# Shaping a minibinder for a Streptomyces Knr4/Smi1-like protein

A tyrosine sits on a glycine-rich loop of our target, a Knr4/Smi1-like domain-containing protein from Streptomyces. Two helices of a 63-residue minibinder meet around its ring, with acidic target side chains nearby.

Target sequence: MWRGLIEASGAGRSCPPADPAVLQRVEQSLGHPLPPELSALLLQTDGIEGPYGEGLVWPAEQILKNNETFRTDPQTRSLYRPFVSLLFIGDNGGGDQFALLRACERADVHVWDHETDERSPVAPDLAGYVRRALESGGEDWYRQP

Starting binder: SPLIDGFFRLRAAANMIKRLHRQGLMTADDQEAVHEINRDTRDMSPAVAAQGFRDLIAKVLSR

The two are predicted to dock like this:
């Protein structure tokens, strides 16, 4: 399903599947499970690259490292509301980061805006997020045109 | 912090790259450079990405 969606777009690049043992280690290090839709995606493709090389969905090990950075960096902790409810999964290559809600089966994708600290829903699930991003031609599809 | 400052600089530089692209000023080699910068900075290095994009902008505008 995921590889077919990426191939149909003509715009993205898939990766080899993640090792399930790596996913277990990532969950262990994060201290919580990955949302089921994200785990299923990573088991088919360990990340998705957008048309300009942006990490639409980061590989599992990068998800771990980047979330540890967001959760522990002293300046982000002092400037922004806590990130404990978010799991960051990718970016637009321009400083905007995309996240899932950490503790639920809901797969709603949110954009985090570093200037305003807004956490706004932008897609109803990962498939919608990936599809819209790959169809955008590299534009910020989640903003008004 | 370098992370937060990096995000702000990256937004500005990335917006300029998109603008140059829409204006038809970026070659295929320039577009490949964008891919390389993004691939190399997925590790939360927005300041490095911003500098890469700024260097590319300067190259494009000098032509």
């Amino acid at each position: 399903m995921w590889r077919g969606l990426i191939e149909a777009s003509g715009a993205g690049r898939s990766c080899p599947p993640a090792d399930p043992a790596v996913l277990q280690r990532v969950e262990q290090s994060l201290g919580h499970p990955l949302p089921p839709e994200l785990s299923a995606l990573l088991l088919q493709t360990d990340g998705i690259e957008g048309p300009y090389g942006e990490g639409l969905v980061w590989p599992a090990e990068q998800i771990l490292k980047n979330n540890e950075t967001f959760r522990t960096d002293p300046q982000t902790r002092s400037l922004y509301r806590p990130f404990v409810s978010l799991l960051f999964i990718g970016d637009n290559g321009g400083g905007d980061q995309f996240a899932l809600l950490r503790a639920c089966e809901r797969a709603d994708v949110h954009v985090w805006d570093h200037e305003t600290d807004e956490r706004s829903p932008v897609a109803p699930d990962l498939a919608g997020y990936v599809r819209r991003a790959l169809e955008s031609g590299g534009e910020d599809w989640y903003r008004q045109p | 912090s370098p992370l937060i400052d990096g995000f702000f600089r990256l937004r500005a530089a990335a917006n300029m790259i998109k603008r140059l692209h829409r204006q038809g000023l970026m070659t295929a080699d320039d577009q490949e450079a964008v891919h390389e910068i993004n691939r190399d900075t997925r590790d939360m290095s927005p300041a490095v990405a911003a500098q890469g994009f700024r260097d590319l902008i300067a190259k494009v505008l000098s032509r």

Each mutant below is built on the running best and compared with it. All structures and changes in binding are computed, not measured.

## R11H

Binder Arg11, on helix 1, forms salt bridges with target Asp96, Asp113 and Glu115. Should we expect R11H to leave binding intact, or change it?

Prediction: Change it, for the worse. The mutant has no reliable modelled pose. Histidine is shorter and mostly uncharged, so it may miss arginine's partners.

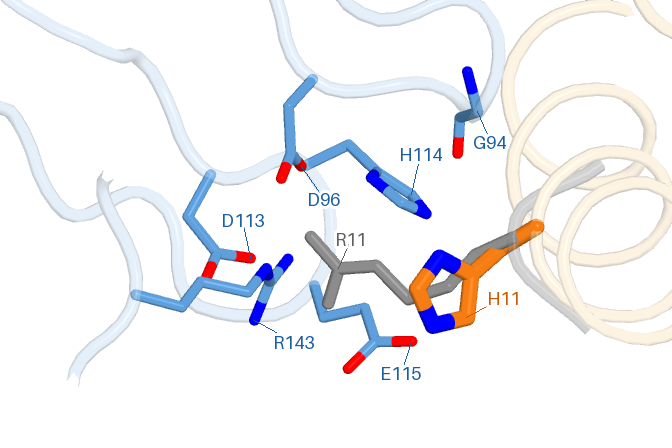
R11H, with the old side chain gray, the new one orange, and target residues including Asp96, Asp113 and Glu115 blue. Only one of the repeated predictions is pictured each time, with dashes for its possible hydrogen bonds; some don't hold up in repeat predictions, and the text doesn't count them.

## I4K

Binder Ile4, early in helix 1, rests against target Gln75, Leu79 and Tyr80. Is I4K worth pursuing?

Prediction: Yes, it is expected to bind better, and it becomes the running best. Lys4 still lies against Leu79 and Tyr80, while binder Ser1 and Leu3 also reach Leu79. Lysine's carbon chain may preserve the packing while its charge suits an acidic target.

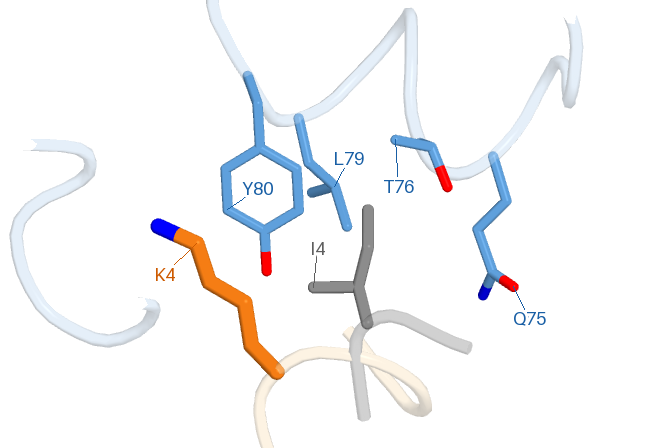
I4K beside target Gln75, Thr76, Leu79 and Tyr80.

## R11Q/K18F

Besides its salt bridges, binder Arg11 now hydrogen-bonds to target His114. Further along helix 1, Lys18 touches target Tyr52, bonds to the Gly138 backbone and pairs with Asp140. Does R11Q/K18F raise, lower or preserve binding?

Prediction: It lowers modelled binding. Gln11 keeps the His114 bond and Phe18 leans on Tyr52 and Gly138, but both positions lose their salt bridges. That may be the cost, though neither replacement is isolated here.

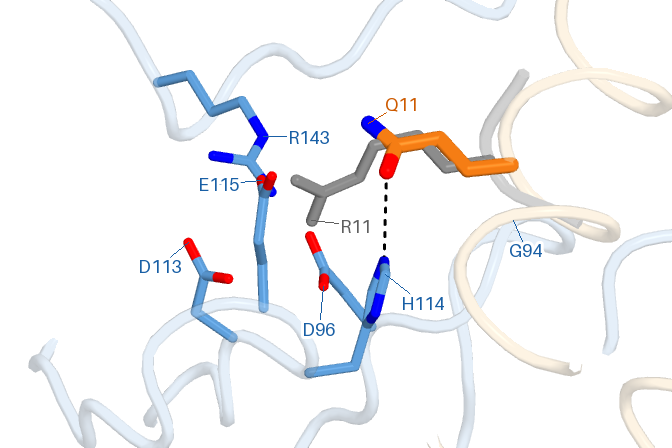
R11Q among target Asp96, Asp113, His114 and Glu115.

## S1F

Ser1, at the binder's N-terminus, touches target Leu79. How does S1F compare with the running best in affinity?

Prediction: Its computed affinity falls far short. Phe1 still touches Leu79, while binder Leu3 loses that contact and binder Arg39 loses its salt bridge to target Glu49. These shifts do not clearly explain so large a drop.

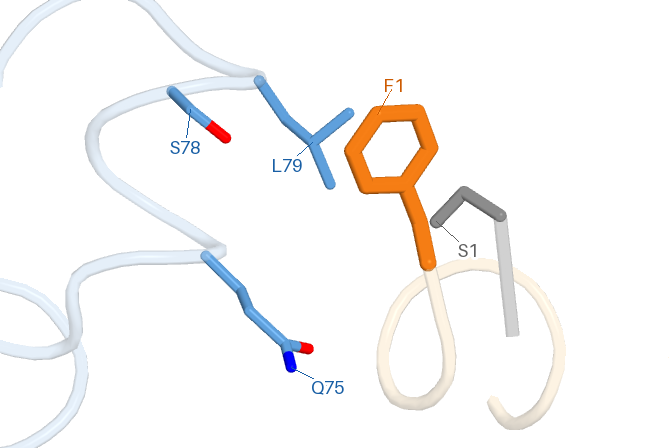
S1F near target Gln75, Ser78 and Leu79.

## R11Q/H35Y

Binder Arg11 holds its acidic partners, while His35, on helix 2, hydrogen-bonds to the backbone of target Pro51 and Gly53. Is R11Q/H35Y a favourable change?

Prediction: Neutral, with about the same expected binding, so it is set aside. Tyr35 trades the backbone bonds for packing against target Arg13, Pro51 and Gly53, and Gln11 retains the bond to target His114. Arginine's salt bridges may be dispensable, unless the tyrosine compensates for them.

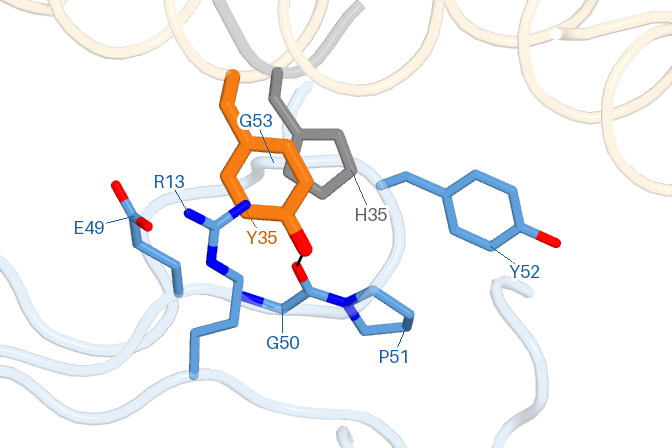
H35Y beside target Arg13, Pro51, Tyr52 and Gly53.

## R11L

Binder Arg11 uses its polar tip to engage target His114 and the surrounding acids. Is complex formation favoured or disfavoured by R11L?

Prediction: Strongly disfavoured, and no dependable bound arrangement emerges. Leucine's side chain cannot make the hydrogen bond that glutamine preserves, and it probably suits this charged patch poorly.

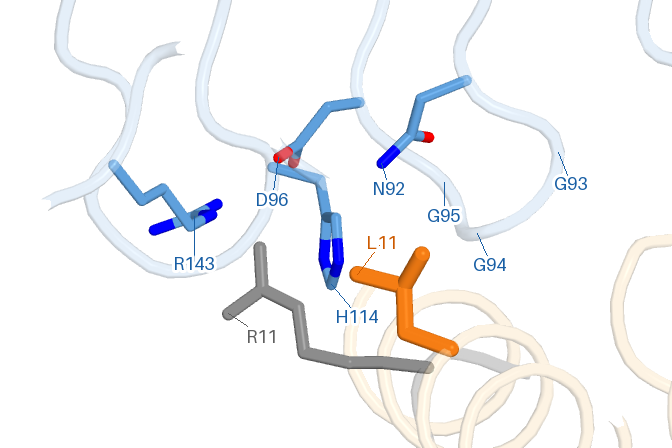
R11L laid onto the earlier design's pose, near target Asp96, His114 and Arg143.

## F7I/R42E

Binder Phe7, on helix 1, nestles against target Gly95, Trp112 and His114. Binder Arg42, in the loop after helix 2, pairs with target Glu49, bonds to the Gly53 backbone and lies against Trp58. Should we expect F7I/R42E to leave binding intact?

Prediction: No, modelled binding is far worse, and the binder's placement becomes uncertain. Glu42 could repel Glu49, and isoleucine lacks phenylalanine's flat ring. Either or both may be responsible.

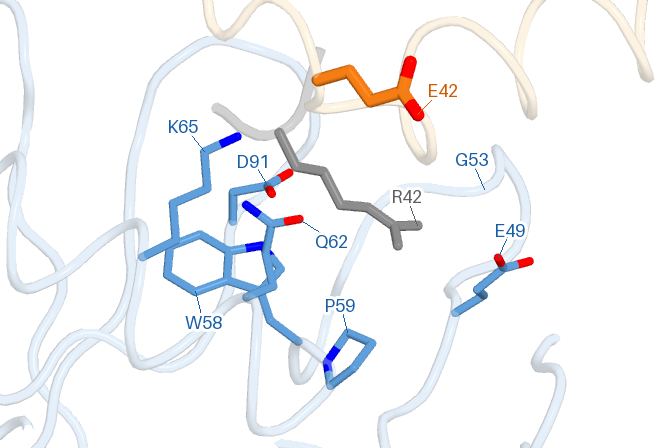
R42E laid onto the earlier design's pose, near target Glu49, Gly53, Trp58 and Gln62.

## F8R/R11E

Binder Phe8, on helix 1, only grazes target His114. Binder Arg11 has its salt bridges but also sits near the positive charge of target Arg143. Is F8R/R11E worth pursuing?

Prediction: Yes, predicted binding improves, and both replacements join I4K in the running best. Arg8 forms a salt bridge with target Glu115, while Glu11 pairs with Arg143 and keeps the His114 hydrogen bond. Together they seem to match the patch's mixed charges better, although neither can be credited separately.

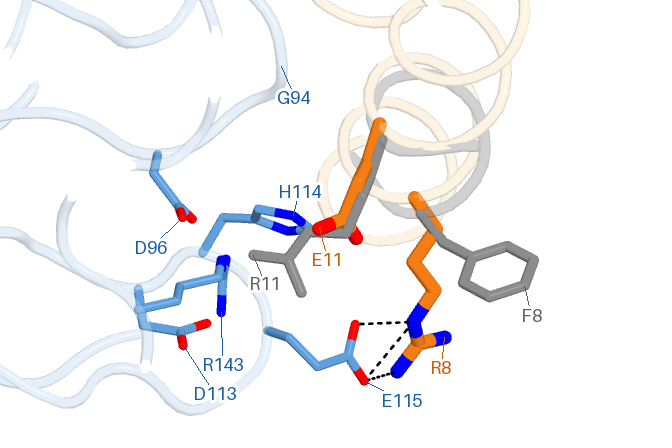
F8R and R11E with target Asp96, His114, Glu115 and Arg143.

## K4I/K18R

Binder Lys4 contacts target Leu79 and Tyr80, and binder Lys18 meets target Tyr52 and the Gly138 backbone. Does K4I/K18R raise, lower or preserve binding?

Prediction: It roughly preserves computed binding, and the running best stands. Ile4 touches only Leu79, while Arg18 adds a bond to the backbone of target Asn92. The effects may offset each other, or Lys4 may matter less in this background.

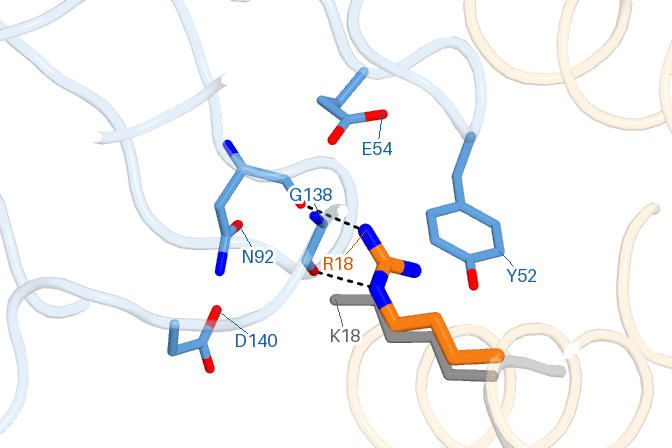
K18R near target Tyr52, Asn92, Gly138 and Asp140.

## F7Y

The ring of binder Phe7 sits against target Gly95, Trp112 and His114. How does F7Y compare with the running best?

Prediction: It matches closely in expected affinity, so Phe7 stays. Tyr7 meets the same residues, suggesting that the ring does the work and the hydroxyl adds little.

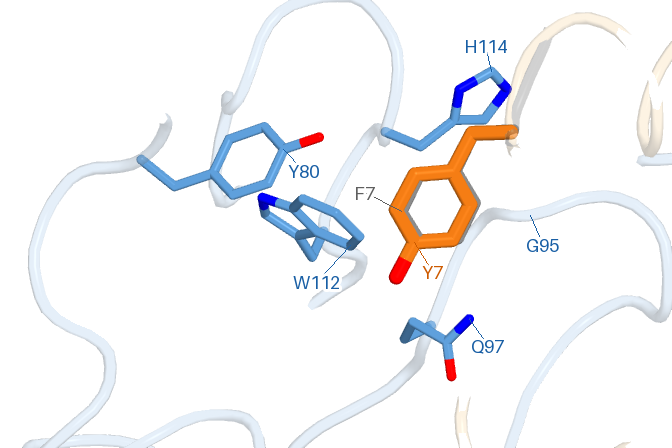
F7Y against target Gly95, Trp112 and His114.

## I17W

Binder Ile17, on helix 1, makes only glancing contact with target Tyr52. Is I17W a favourable change?

Prediction: No, it is unfavourable in the model. Trp17 does settle against Tyr52, but binder Lys18 loses its contact there, and binder Lys4 leaves target Leu79 and Tyr80. The bulky ring may displace more than it contributes.

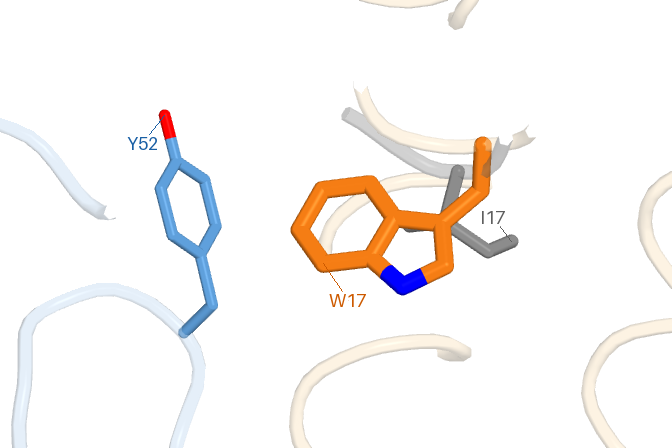
I17W next to target Tyr52.

## S1M

Binder Ser1 still rests on target Leu79. Is complex formation favoured or disfavoured by S1M?

Prediction: Neither, and serine stays. Met1 keeps the Leu79 contact, while binder Lys4 loses it. A flexible side chain may be easier to accommodate here than phenylalanine's rigid ring, though the backgrounds differ.

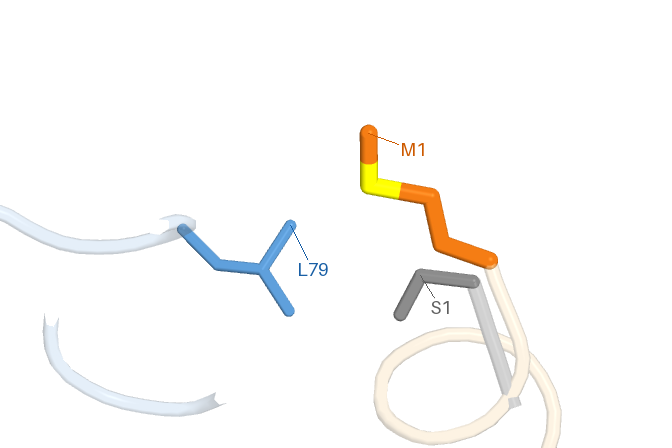
S1M next to target Leu79.

## V60I

Binder Val60, on helix 3, makes no lasting contact with the target. Should we expect V60I to leave binding intact, or change it?

Prediction: Leave it intact, and the replacement is not kept. Ile60 also stays off the interface, where an extra carbon probably matters little.

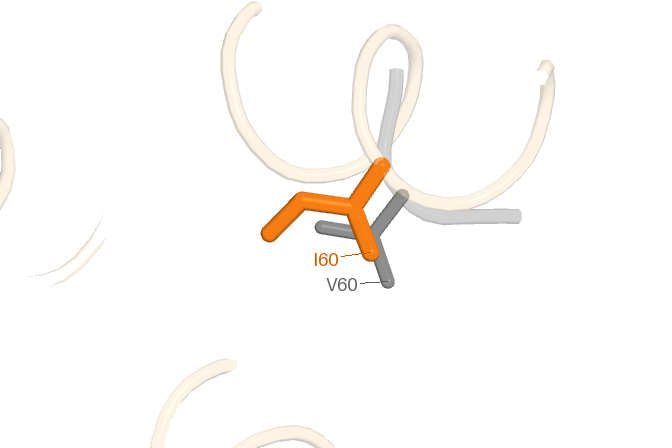
V60I, with no target residue close enough to be drawn.

## K18F/R42T

Binder Lys18 hydrogen-bonds to the backbone of target Gly138, while binder Arg42 engages target Glu49, Gly53 and Trp58. Is K18F/R42T worth pursuing?

Prediction: No, it is expected to bind far worse, and no trustworthy pose is found. Threonine has neither arginine's reach nor its charge. Both mutants lacking Arg42 fare very badly, which points to that residue, but K18F also appears in an earlier losing pair and may share the blame.

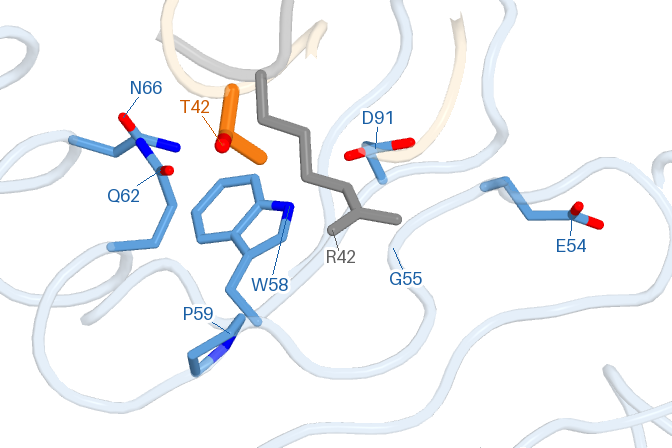
R42T laid onto the earlier design's pose, near target Gly55, Trp58, Gln62 and Asn66.

## Q31M

Binder Gln31, on helix 2, has no consistent partner on the target. Does Q31M raise, lower or preserve binding?

Prediction: It raises computed binding and is carried into the running best. Met31 reaches target Tyr52, although binder Glu32 and His35 let go of target Arg13. Methionine is flexible and nonpolar, so it likely covers more of the aromatic ring without crowding its neighbours.

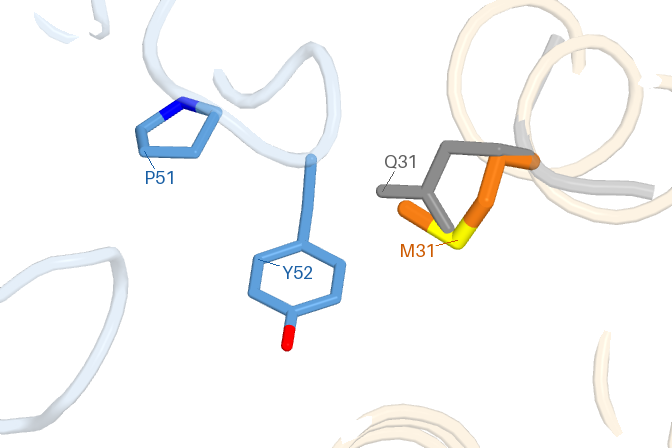
Q31M beside target Pro51 and Tyr52.

## F7Y with Met31 in place

Binder Phe7 still lies against target Gly95, Trp112 and His114. How does F7Y compare with the updated running best?

Prediction: Modelled affinity is again a close match, and Phe7 remains. Tyr7 has the same partners, supporting the idea that either ring serves here.

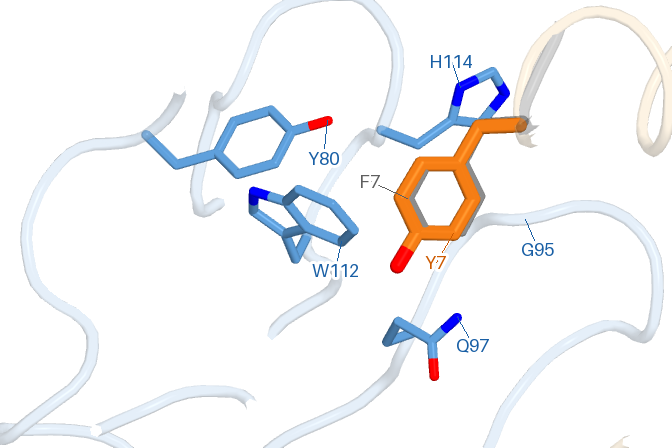
F7Y with target Tyr80, Gly95, Trp112 and His114.

## K18R

In this running best, binder Lys18 touches target Tyr52, bonds to the Gly138 backbone and pairs with Asp140. Is K18R alone a favourable change?

Prediction: Neutral, so lysine is retained. Arg18 keeps the Tyr52 and Gly138 contacts and exchanges the salt bridge for a bond to the backbone of target Asn92, apparently an even trade.

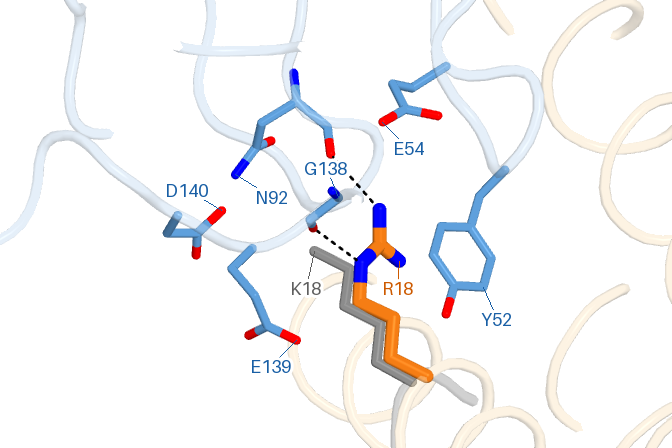
K18R among target Tyr52, Asn92, Gly138 and Asp140.

## L3Y/R8I

On helix 1, binder Leu3 touches target Leu79, and binder Arg8 pairs with target Glu115. Is complex formation favoured or disfavoured by L3Y/R8I?

Prediction: Disfavoured. Tyr3 spreads across target Gln75, Thr76, Leu79 and Tyr80, but binder Lys4 loses its packing there. Ile8 gives up the salt bridge, and binder Glu11 now sits near the like-charged Glu115. Either disturbance could outweigh the tyrosine's added contacts.

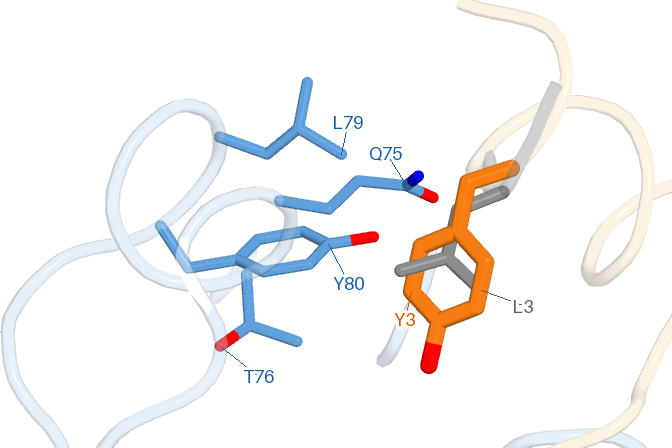
L3Y beside target Gln75, Thr76, Leu79 and Tyr80.

## The overall best: I4K/F8R/R11E/Q31M

This design is predicted to bind far better than the start, and its interface is modelled with confidence.

Final binder: SPLKDGFRRLEAAANMIKRLHRQGLMTADDMEAVHEINRDTRDMSPAVAAQGFRDLIAKVLSR

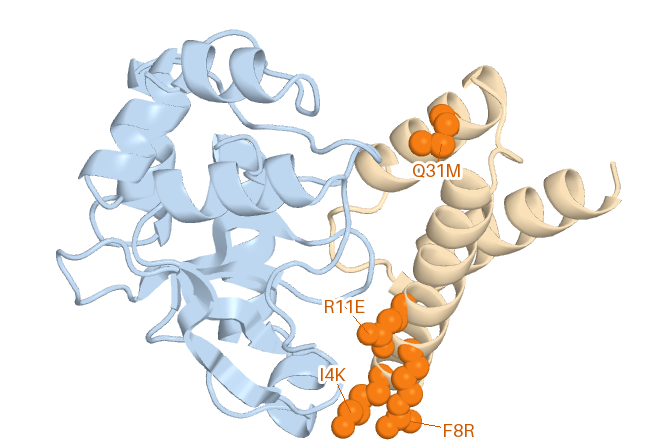
The whole final complex, with the target pale blue, the binder pale orange and side chains that differ from the start as orange spheres.

## What this target wants

The predictions favour surrounding target Tyr52 with binder Ile17, Lys18, His21, Met31 and Val34, while binder His35 and Asn38 hydrogen-bond to that loop's backbone. Flexible, nonpolar methionine suits position 31, and either lysine or arginine serves at 18.

Around target His114, they favour an aromatic ring at binder position 7 and a long, polar, hydrogen-bonding side chain at 11. The best combination tried sets binder Arg8 against target Glu115 and binder Glu11 against target Arg143. Lysine fits binder position 4, though its advantage may depend on context. Binder Arg42, facing target Glu49, looks worth keeping, even though it is never replaced alone.

The predictions argue against leucine or histidine at binder position 11, phenylalanine at 1 and tryptophan at 17. They also suggest caution with any bulky replacement that gains contact by displacing a well-placed neighbour.